The target was bL21, a protein of the large ribosomal subunit, from Candidatus Levybacteria. The site lay along its strands and neighboring loops, where hydrophobic side chains sat among charged ones. The binder was an antibody Fv, with VH and VL each numbered sequentially. All structures and outcomes here were computed, and none came from an assay.

Target sequence: MEYAVVKLGGRQYKVSMGSIIEIDRISIKKDEEVILDDVLLWVSDGQVKIGKPILPNIKIKAKVIDHIKGDKIKVAKFKSKVRYRRAMGFRPLFTKLEIKKIEISPSDVKSIKSKKPLAKTK

Starting design: VH: QVQLVESGPGLVQPSQSLSITCTVSGFSGTSYEDHWVRQSPGKGLEWLGVIWKDGITNYNAAFISRLSITKDNSKSQVFFKMNSLQPNDTAVYYCDRRDRFNPGENYWGQGTLVTVSA VL: DVLMTQSPLSLPVSLGDQASISCRSSQTLLNLDGNIKLEWYLQKPGQSPKLLIYKVSNRAYGVPDRFSGSGSGTDFTLKISRVEAEDLGVYYCFQDLLNIYTFGGGTKLEIK

At the start, CDR-L1 ran alongside the target's E33 to D37, with VL L30 and L32 making backbone hydrogen bonds to I35. CDR-L3 touched the target's I35, N57 and K59, while VH reached P56, S105 and P106. Each mutant was built on the best design so far, the incumbent, and compared with it.

## VL T28E

We began in CDR-L1, where VL T28 packed against the target's E33 and hydrogen-bonded to its backbone. With T28E, the design ranked worse, and the starting design stayed. The mutant could not be placed reliably on the target. Putting one glutamate beside another probably brought repulsion where the threonine had fitted.

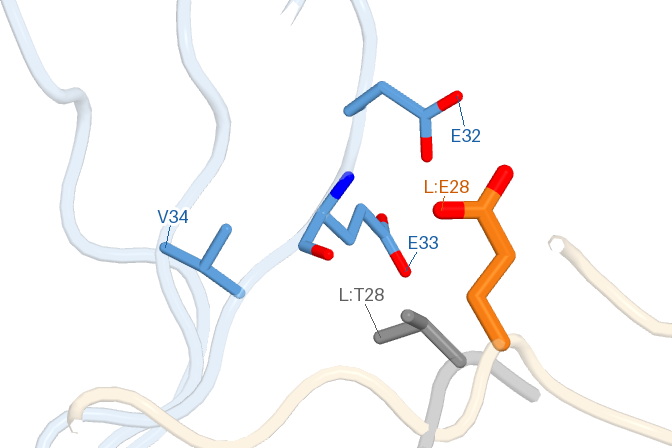
VL T28E laid onto the incumbent's pose near target E32, E33 and V34, with the old side chain gray, the new one orange and the target's residues blue. Dashes in these pictures mark polar contacts in a single prediction; the text goes by what most predictions agree on, which may be fewer bonds.

## VH N58A

Over in CDR-H2, VH N58 rested against the target's S105. When N58A shortened it, predicted affinity increased, and this mutant became the incumbent. The alanine only grazed S105 and P106, but its neighbor, VH Y59, gained a backbone hydrogen bond with the target's P106. The smaller side chain may have let the two main chains approach each other.

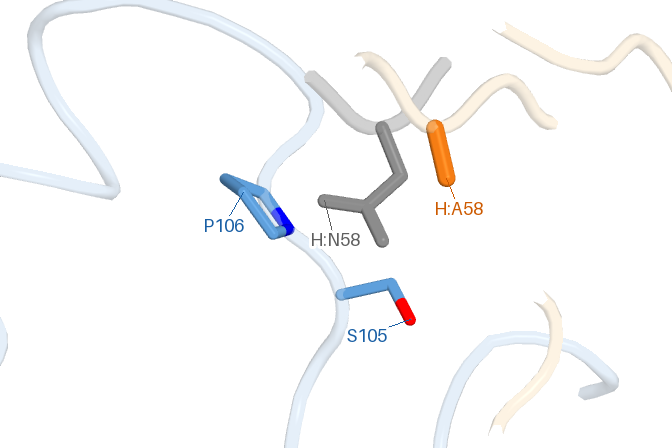
VH N58A beside target S105 and P106.

## VL N31G

VL N31, in CDR-L1, hydrogen-bonded to the target's D37, and N31G removed its side chain. The modelled interface deteriorated, so the asparagine stayed. Glycine made only faint contact with the target's I28 and I35, and VL L32 lost its packing on V34. The amide likely helped both by pairing with the aspartate and by steadying a loop that glycine left more flexible.

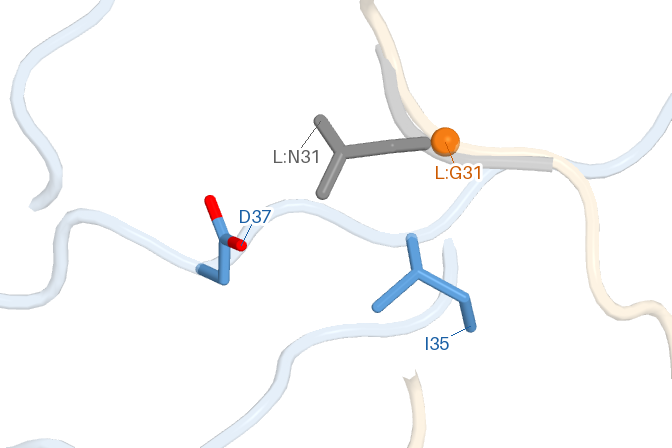
VL N31G with target I35 and D37.

## VL I100L

In CDR-L3, VL I100 just brushed the target's S105. Exchanging it for its isomer, I100L, left the ranking about the same, and the incumbent held. The leucine brushed P106 instead. With so little contact either way, the branching of this side chain apparently mattered little.

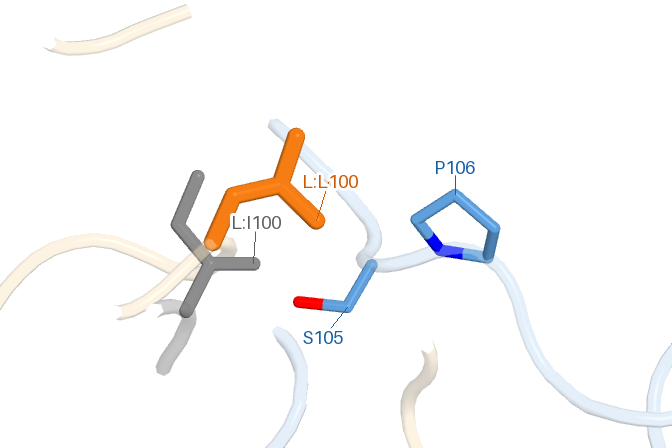
VL I100L near target S105 and P106.

## VL L98E

VL L98, also in CDR-L3, packed against the target's I35 and K59, and its backbone hydrogen-bonded to S105. The L98E mutant was expected to be a much weaker binder and was dropped. No dependable binding arrangement emerged. You might expect glutamate to welcome the nearby lysine, but it may have paid heavily for bringing a charge against I35, with the target's E103 also close.

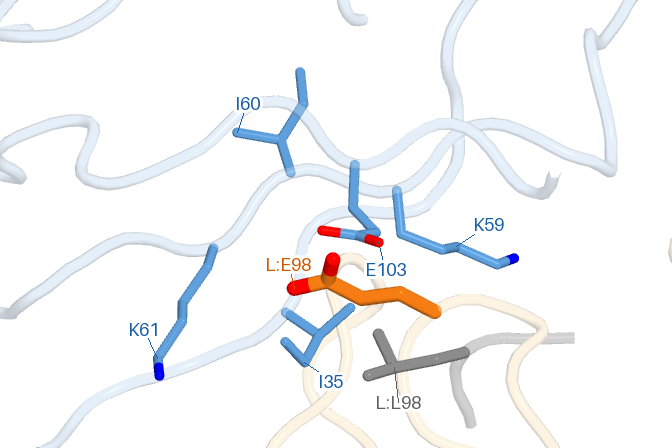
VL L98E laid onto the incumbent's pose among target I35, K59, I60, K61 and E103.

## VL L98D

L98D put a shorter acid in place of the same VL leucine, the one lying on the target's I35 and K59. It underperformed badly in silico, and the leucine remained. Again the mutant's position on the target was uncertain. Since both acids fared alike, negative charge seemed a likelier cause than side-chain length.

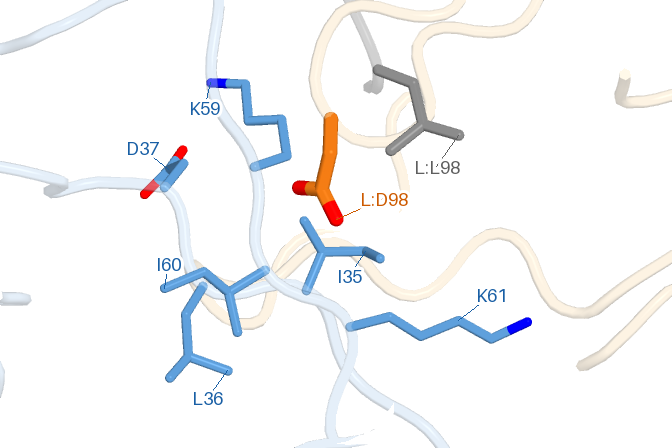
VL L98D laid onto the incumbent's pose, with target I35, L36, D37 and K59 to K61.

## VL T28S and L97R

Here two mutations came together: T28S in CDR-L1, where the threonine packed on the target's E33, and L97R in CDR-L3, where the leucine packed on I35. The pair ranked far worse and was discarded. There was no trustworthy pose to inspect. Arginine plausibly suited the nonpolar I35 poorly, and serine lacked threonine's methyl group, but this mutant could not separate the two effects.

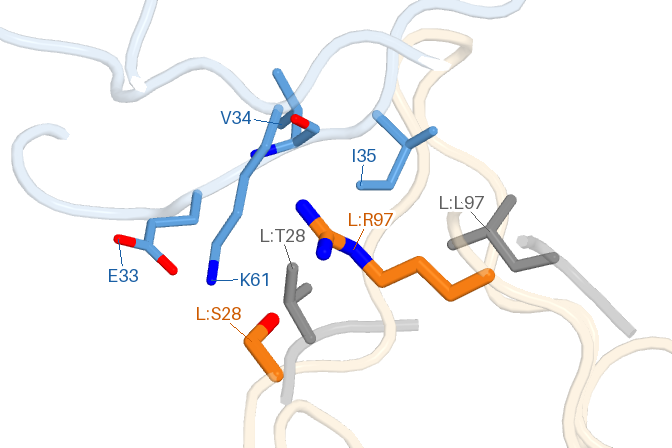
VL T28S and L97R laid onto the incumbent's pose by target E33, V34, I35 and K61.

## VL L32I and D33K

In CDR-L1, VL L32 sat in a hydrophobic patch formed by the target's L8, I23, V34, L36 and L97, with its backbone bonded to I35. VL D33 had no steady partner. With L32I and D33K together, predicted affinity increased greatly, and both mutations were carried forward.

The isoleucine kept the backbone bond and the packing on L8, V34 and L36, though not on the target's I23 or L97. The lysine formed a salt bridge with the target's D38. Trading an acid for a base beside that aspartate offered an attractive explanation, but neither mutation was tested alone, so the credit belonged to the pair.

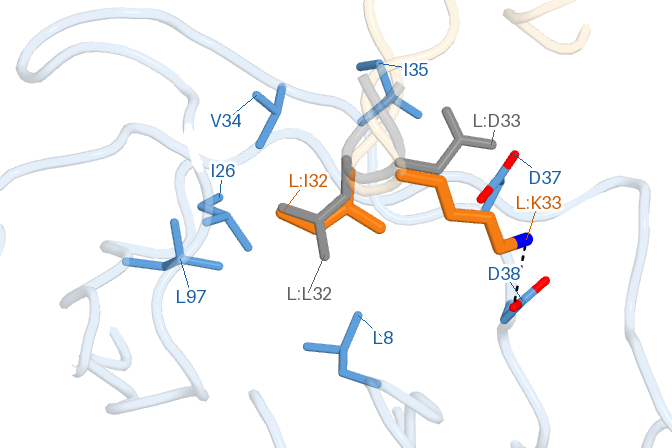
VL L32I and D33K with target L8, I26, V34, I35, D37, D38 and L97.

## VL I32H

The new VL I32 packed on the target's L8, V34 and L36 and shared a backbone bond with I35. I32H was expected to give a weaker binder, and isoleucine was retained. Histidine preserved the backbone bond and still touched L8 and L36, but it lost V34. A flat, partly polar ring probably matched this patch less well than a branched aliphatic group.

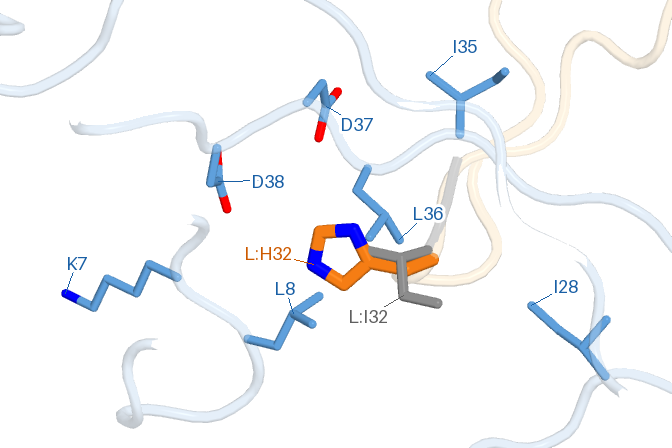
VL I32H amid target K7, L8, I28 and I35 to D38.

## VL L30M and I32D

VL L30 lay against the target's I28 and V34, and VL I32 against L8, V34 and L36; both paired with the backbone of I35. Under L30M and I32D, the modelled interface deteriorated sharply, and the incumbent stood. The mutant found no convincing placement. Burying an aspartate in the hydrophobic patch was the obvious suspect, although the methionine's share remained unknown.

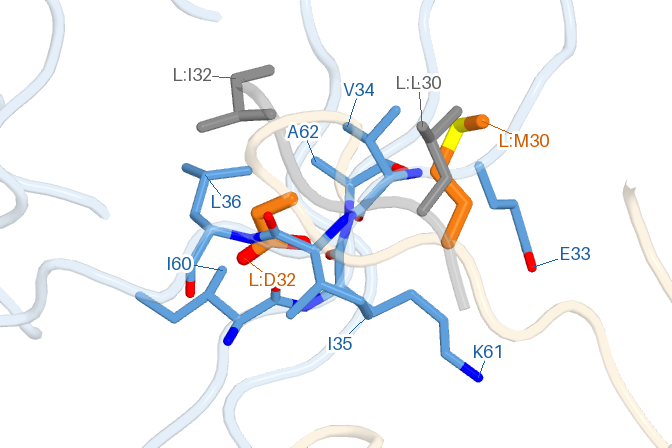
VL L30M and I32D laid onto the incumbent's pose, with target E33 to L36 and I60 to A62.

## VL I32F

I32F offered a larger, wholly nonpolar side chain where VL I32 met the target's L8, V34 and L36. This mutant ranked worse and was set aside. Like histidine, phenylalanine kept L8, L36 and the backbone bond to I35 while losing V34. That shared pattern suggested that shape mattered here as well as hydrophobicity.

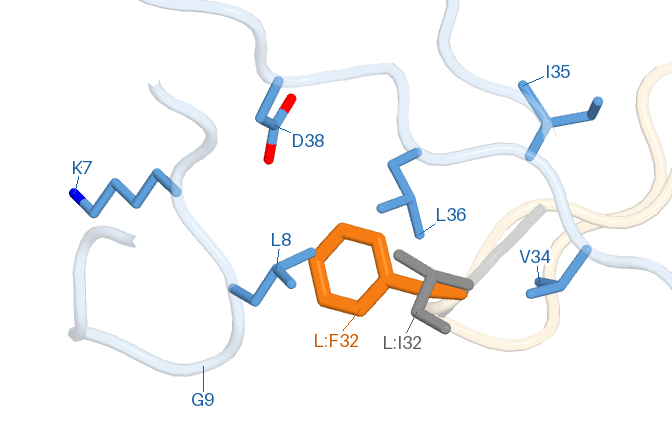
VL I32F among target K7, L8, G9, V34, I35, L36 and D38.

## VL L30V

L30V shortened the CDR-L1 leucine that touched the target's I28 and V34 and bonded to the backbone of I35. Predicted affinity decreased, so VL L30 stayed. Valine held on to I28 and the backbone bond but no longer reached V34. VL T28 and N99 also lost their hydrogen bonds to the backbones of the target's E33 and N57, respectively. Leucine's extra reach may have helped seat the whole light chain.

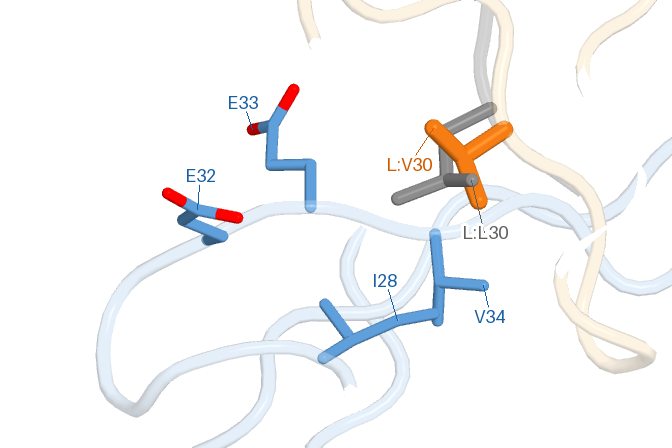
VL L30V with target I28, E32, E33 and V34.

## VL L98V

Back in CDR-L3, VL L98 was packing on the target's I35 in this incumbent. With L98V, predicted affinity was essentially unchanged, and the mutation was not adopted. Valine gave up the I35 contact and only skimmed the target's E103. That packing thus looked dispensable, suggesting that the acids tried earlier had suffered more from their charge than from the missing leucine.

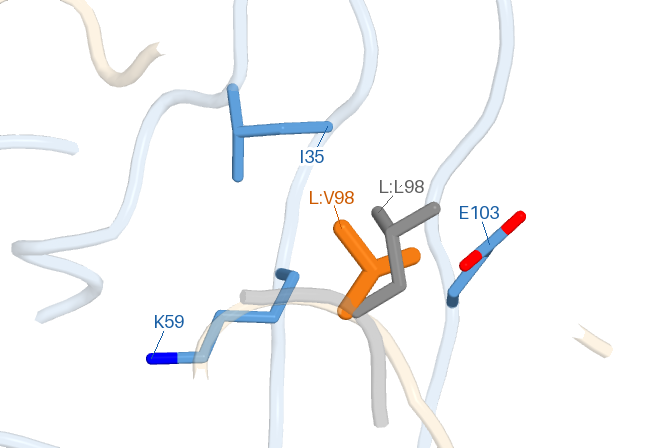
VL L98V near target I35, K59 and E103.

## VL L97I

Next door, VL L97 packed on the target's I35 and hydrogen-bonded through its backbone to K59. The L97I mutant outperformed the incumbent in silico and replaced it.

Isoleucine kept the I35 packing without the bond to K59. Elsewhere, VH A58 gained packing on the target's S105, VH I64 on V109, and VL L98 on K59, while VL N99 lost its contacts with S105 and its bond to the N57 backbone. The different branching may have settled the Fv into a better overall fit, though no single contact explained the gain.

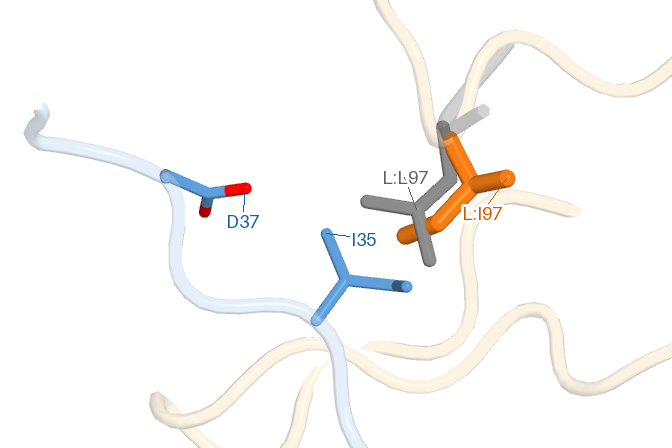
VL L97I with target I35 and D37.

## VH D54V

VH D54, in CDR-H2, made only glancing contact with the target's I54. After D54V, the design ranked about level with the incumbent, which was kept. The valine lightly touched the target's K52, and VL N31 lost its packing on D37. This position was probably too peripheral for either a charge or a hydrophobic group to count for much.

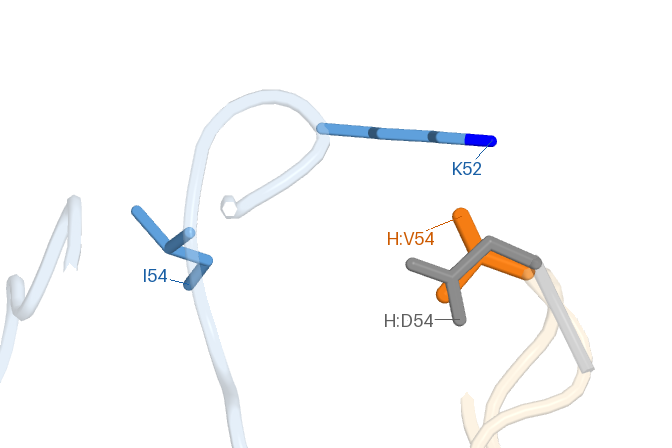
VH D54V near target K52 and I54.

## VH T57Q and VL G34M

VH T57, in CDR-H2, grazed the target's N57 and S107, and VL G34, in CDR-L1, grazed I28. Combining T57Q with G34M gave a design that underperformed in silico, and neither mutation was kept.

The glutamine still scarcely met S107, while the methionine packed on the target's S27 and I28. VL N99 traded its hydrogen bond to the P56 backbone for contacts with N57 and S105, and VH A58 lost its packing on S105. The added contacts had not helped overall, and these shifts did not show which mutation was responsible.

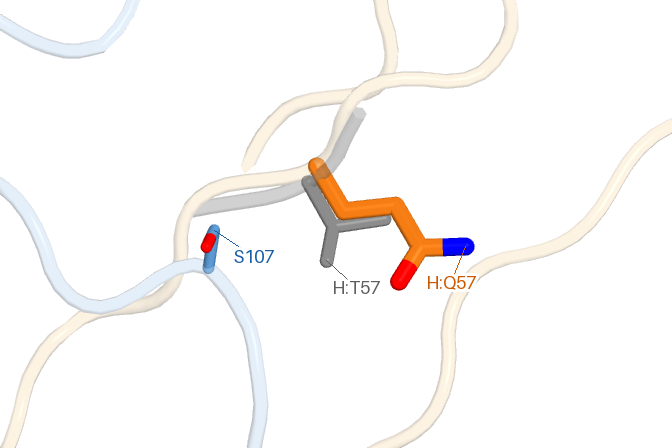
VH T57Q beside target S107.

## VL I97K

I97K placed a lysine where VL I97 packed against the target's I35. The mutant was expected to be a far weaker binder, and isoleucine stayed. No reliable pose was obtained. Echoing the earlier pair that contained arginine, this single mutation suggested that a long, positively charged side chain was poorly tolerated against I35.

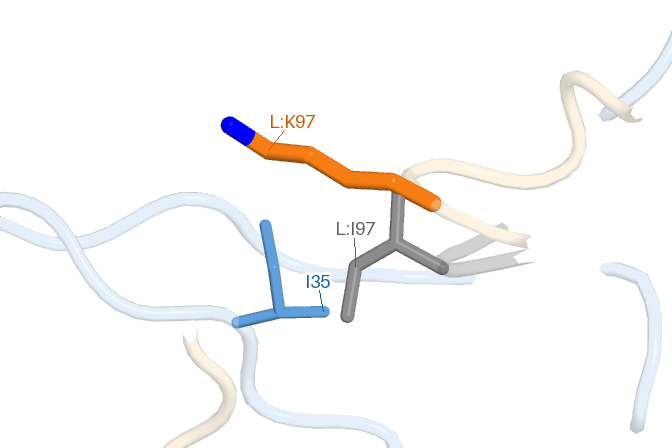
VL I97K laid onto the incumbent's pose next to target I35.

## The final design

The best design carried VH N58A together with VL L32I, D33K and L97I. It ranked far better than the start, and its interface was predicted with confidence.

Final design: VH: QVQLVESGPGLVQPSQSLSITCTVSGFSGTSYEDHWVRQSPGKGLEWLGVIWKDGITAYNAAFISRLSITKDNSKSQVFFKMNSLQPNDTAVYYCDRRDRFNPGENYWGQGTLVTVSA VL: DVLMTQSPLSLPVSLGDQASISCRSSQTLLNIKGNIKLEWYLQKPGQSPKLLIYKVSNRAYGVPDRFSGSGSGTDFTLKISRVEAEDLGVYYCFQDILNIYTFGGGTKLEIK

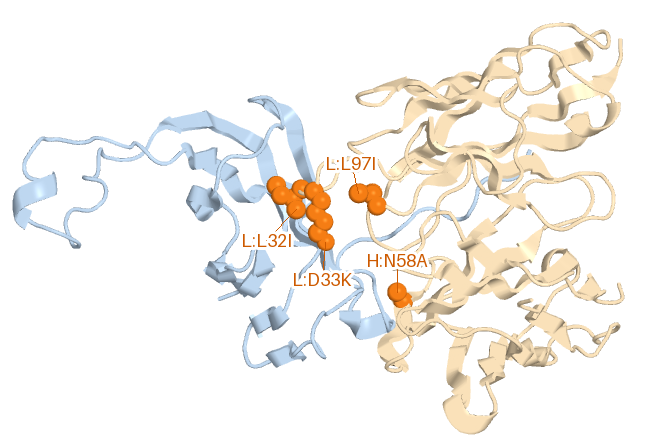
The final complex, with the target pale blue, the binder pale orange and the side chains that differ from the start as orange spheres.

So what did this target want? The predictions favored a CDR-L1 paired with the backbone of the target's I35 and held by aliphatic side chains: leucine at VL 30, reaching I28 and V34, and isoleucine at VL 32, against L8, I26, V34 and L36. Around that core they favored polar partners, with VL T28 at the target's E33, VL N31 at D37 and VL K33 at D38, although the lysine was only tested alongside L32I.

In CDR-L3, the predictions favored isoleucine at VL 97 against the target's I35 and accepted either leucine or valine at VL 98. They preferred the small alanine at VH 58, with VH Y59 bonded to the backbone of the target's P106. VH W52 and I56 covered P56 and N57, and framework VH I64 lay along P106 to I112, but these positions were never varied.

The changes to avoid, by these predictions, were acids at VL 28 or 98, lysine and probably arginine at VL 97, rings and probably aspartate at VL 32, valine at VL 30 and glycine at VL 31. Charge appeared welcome opposite the target's D38 and costly against the hydrophobic surface around I35.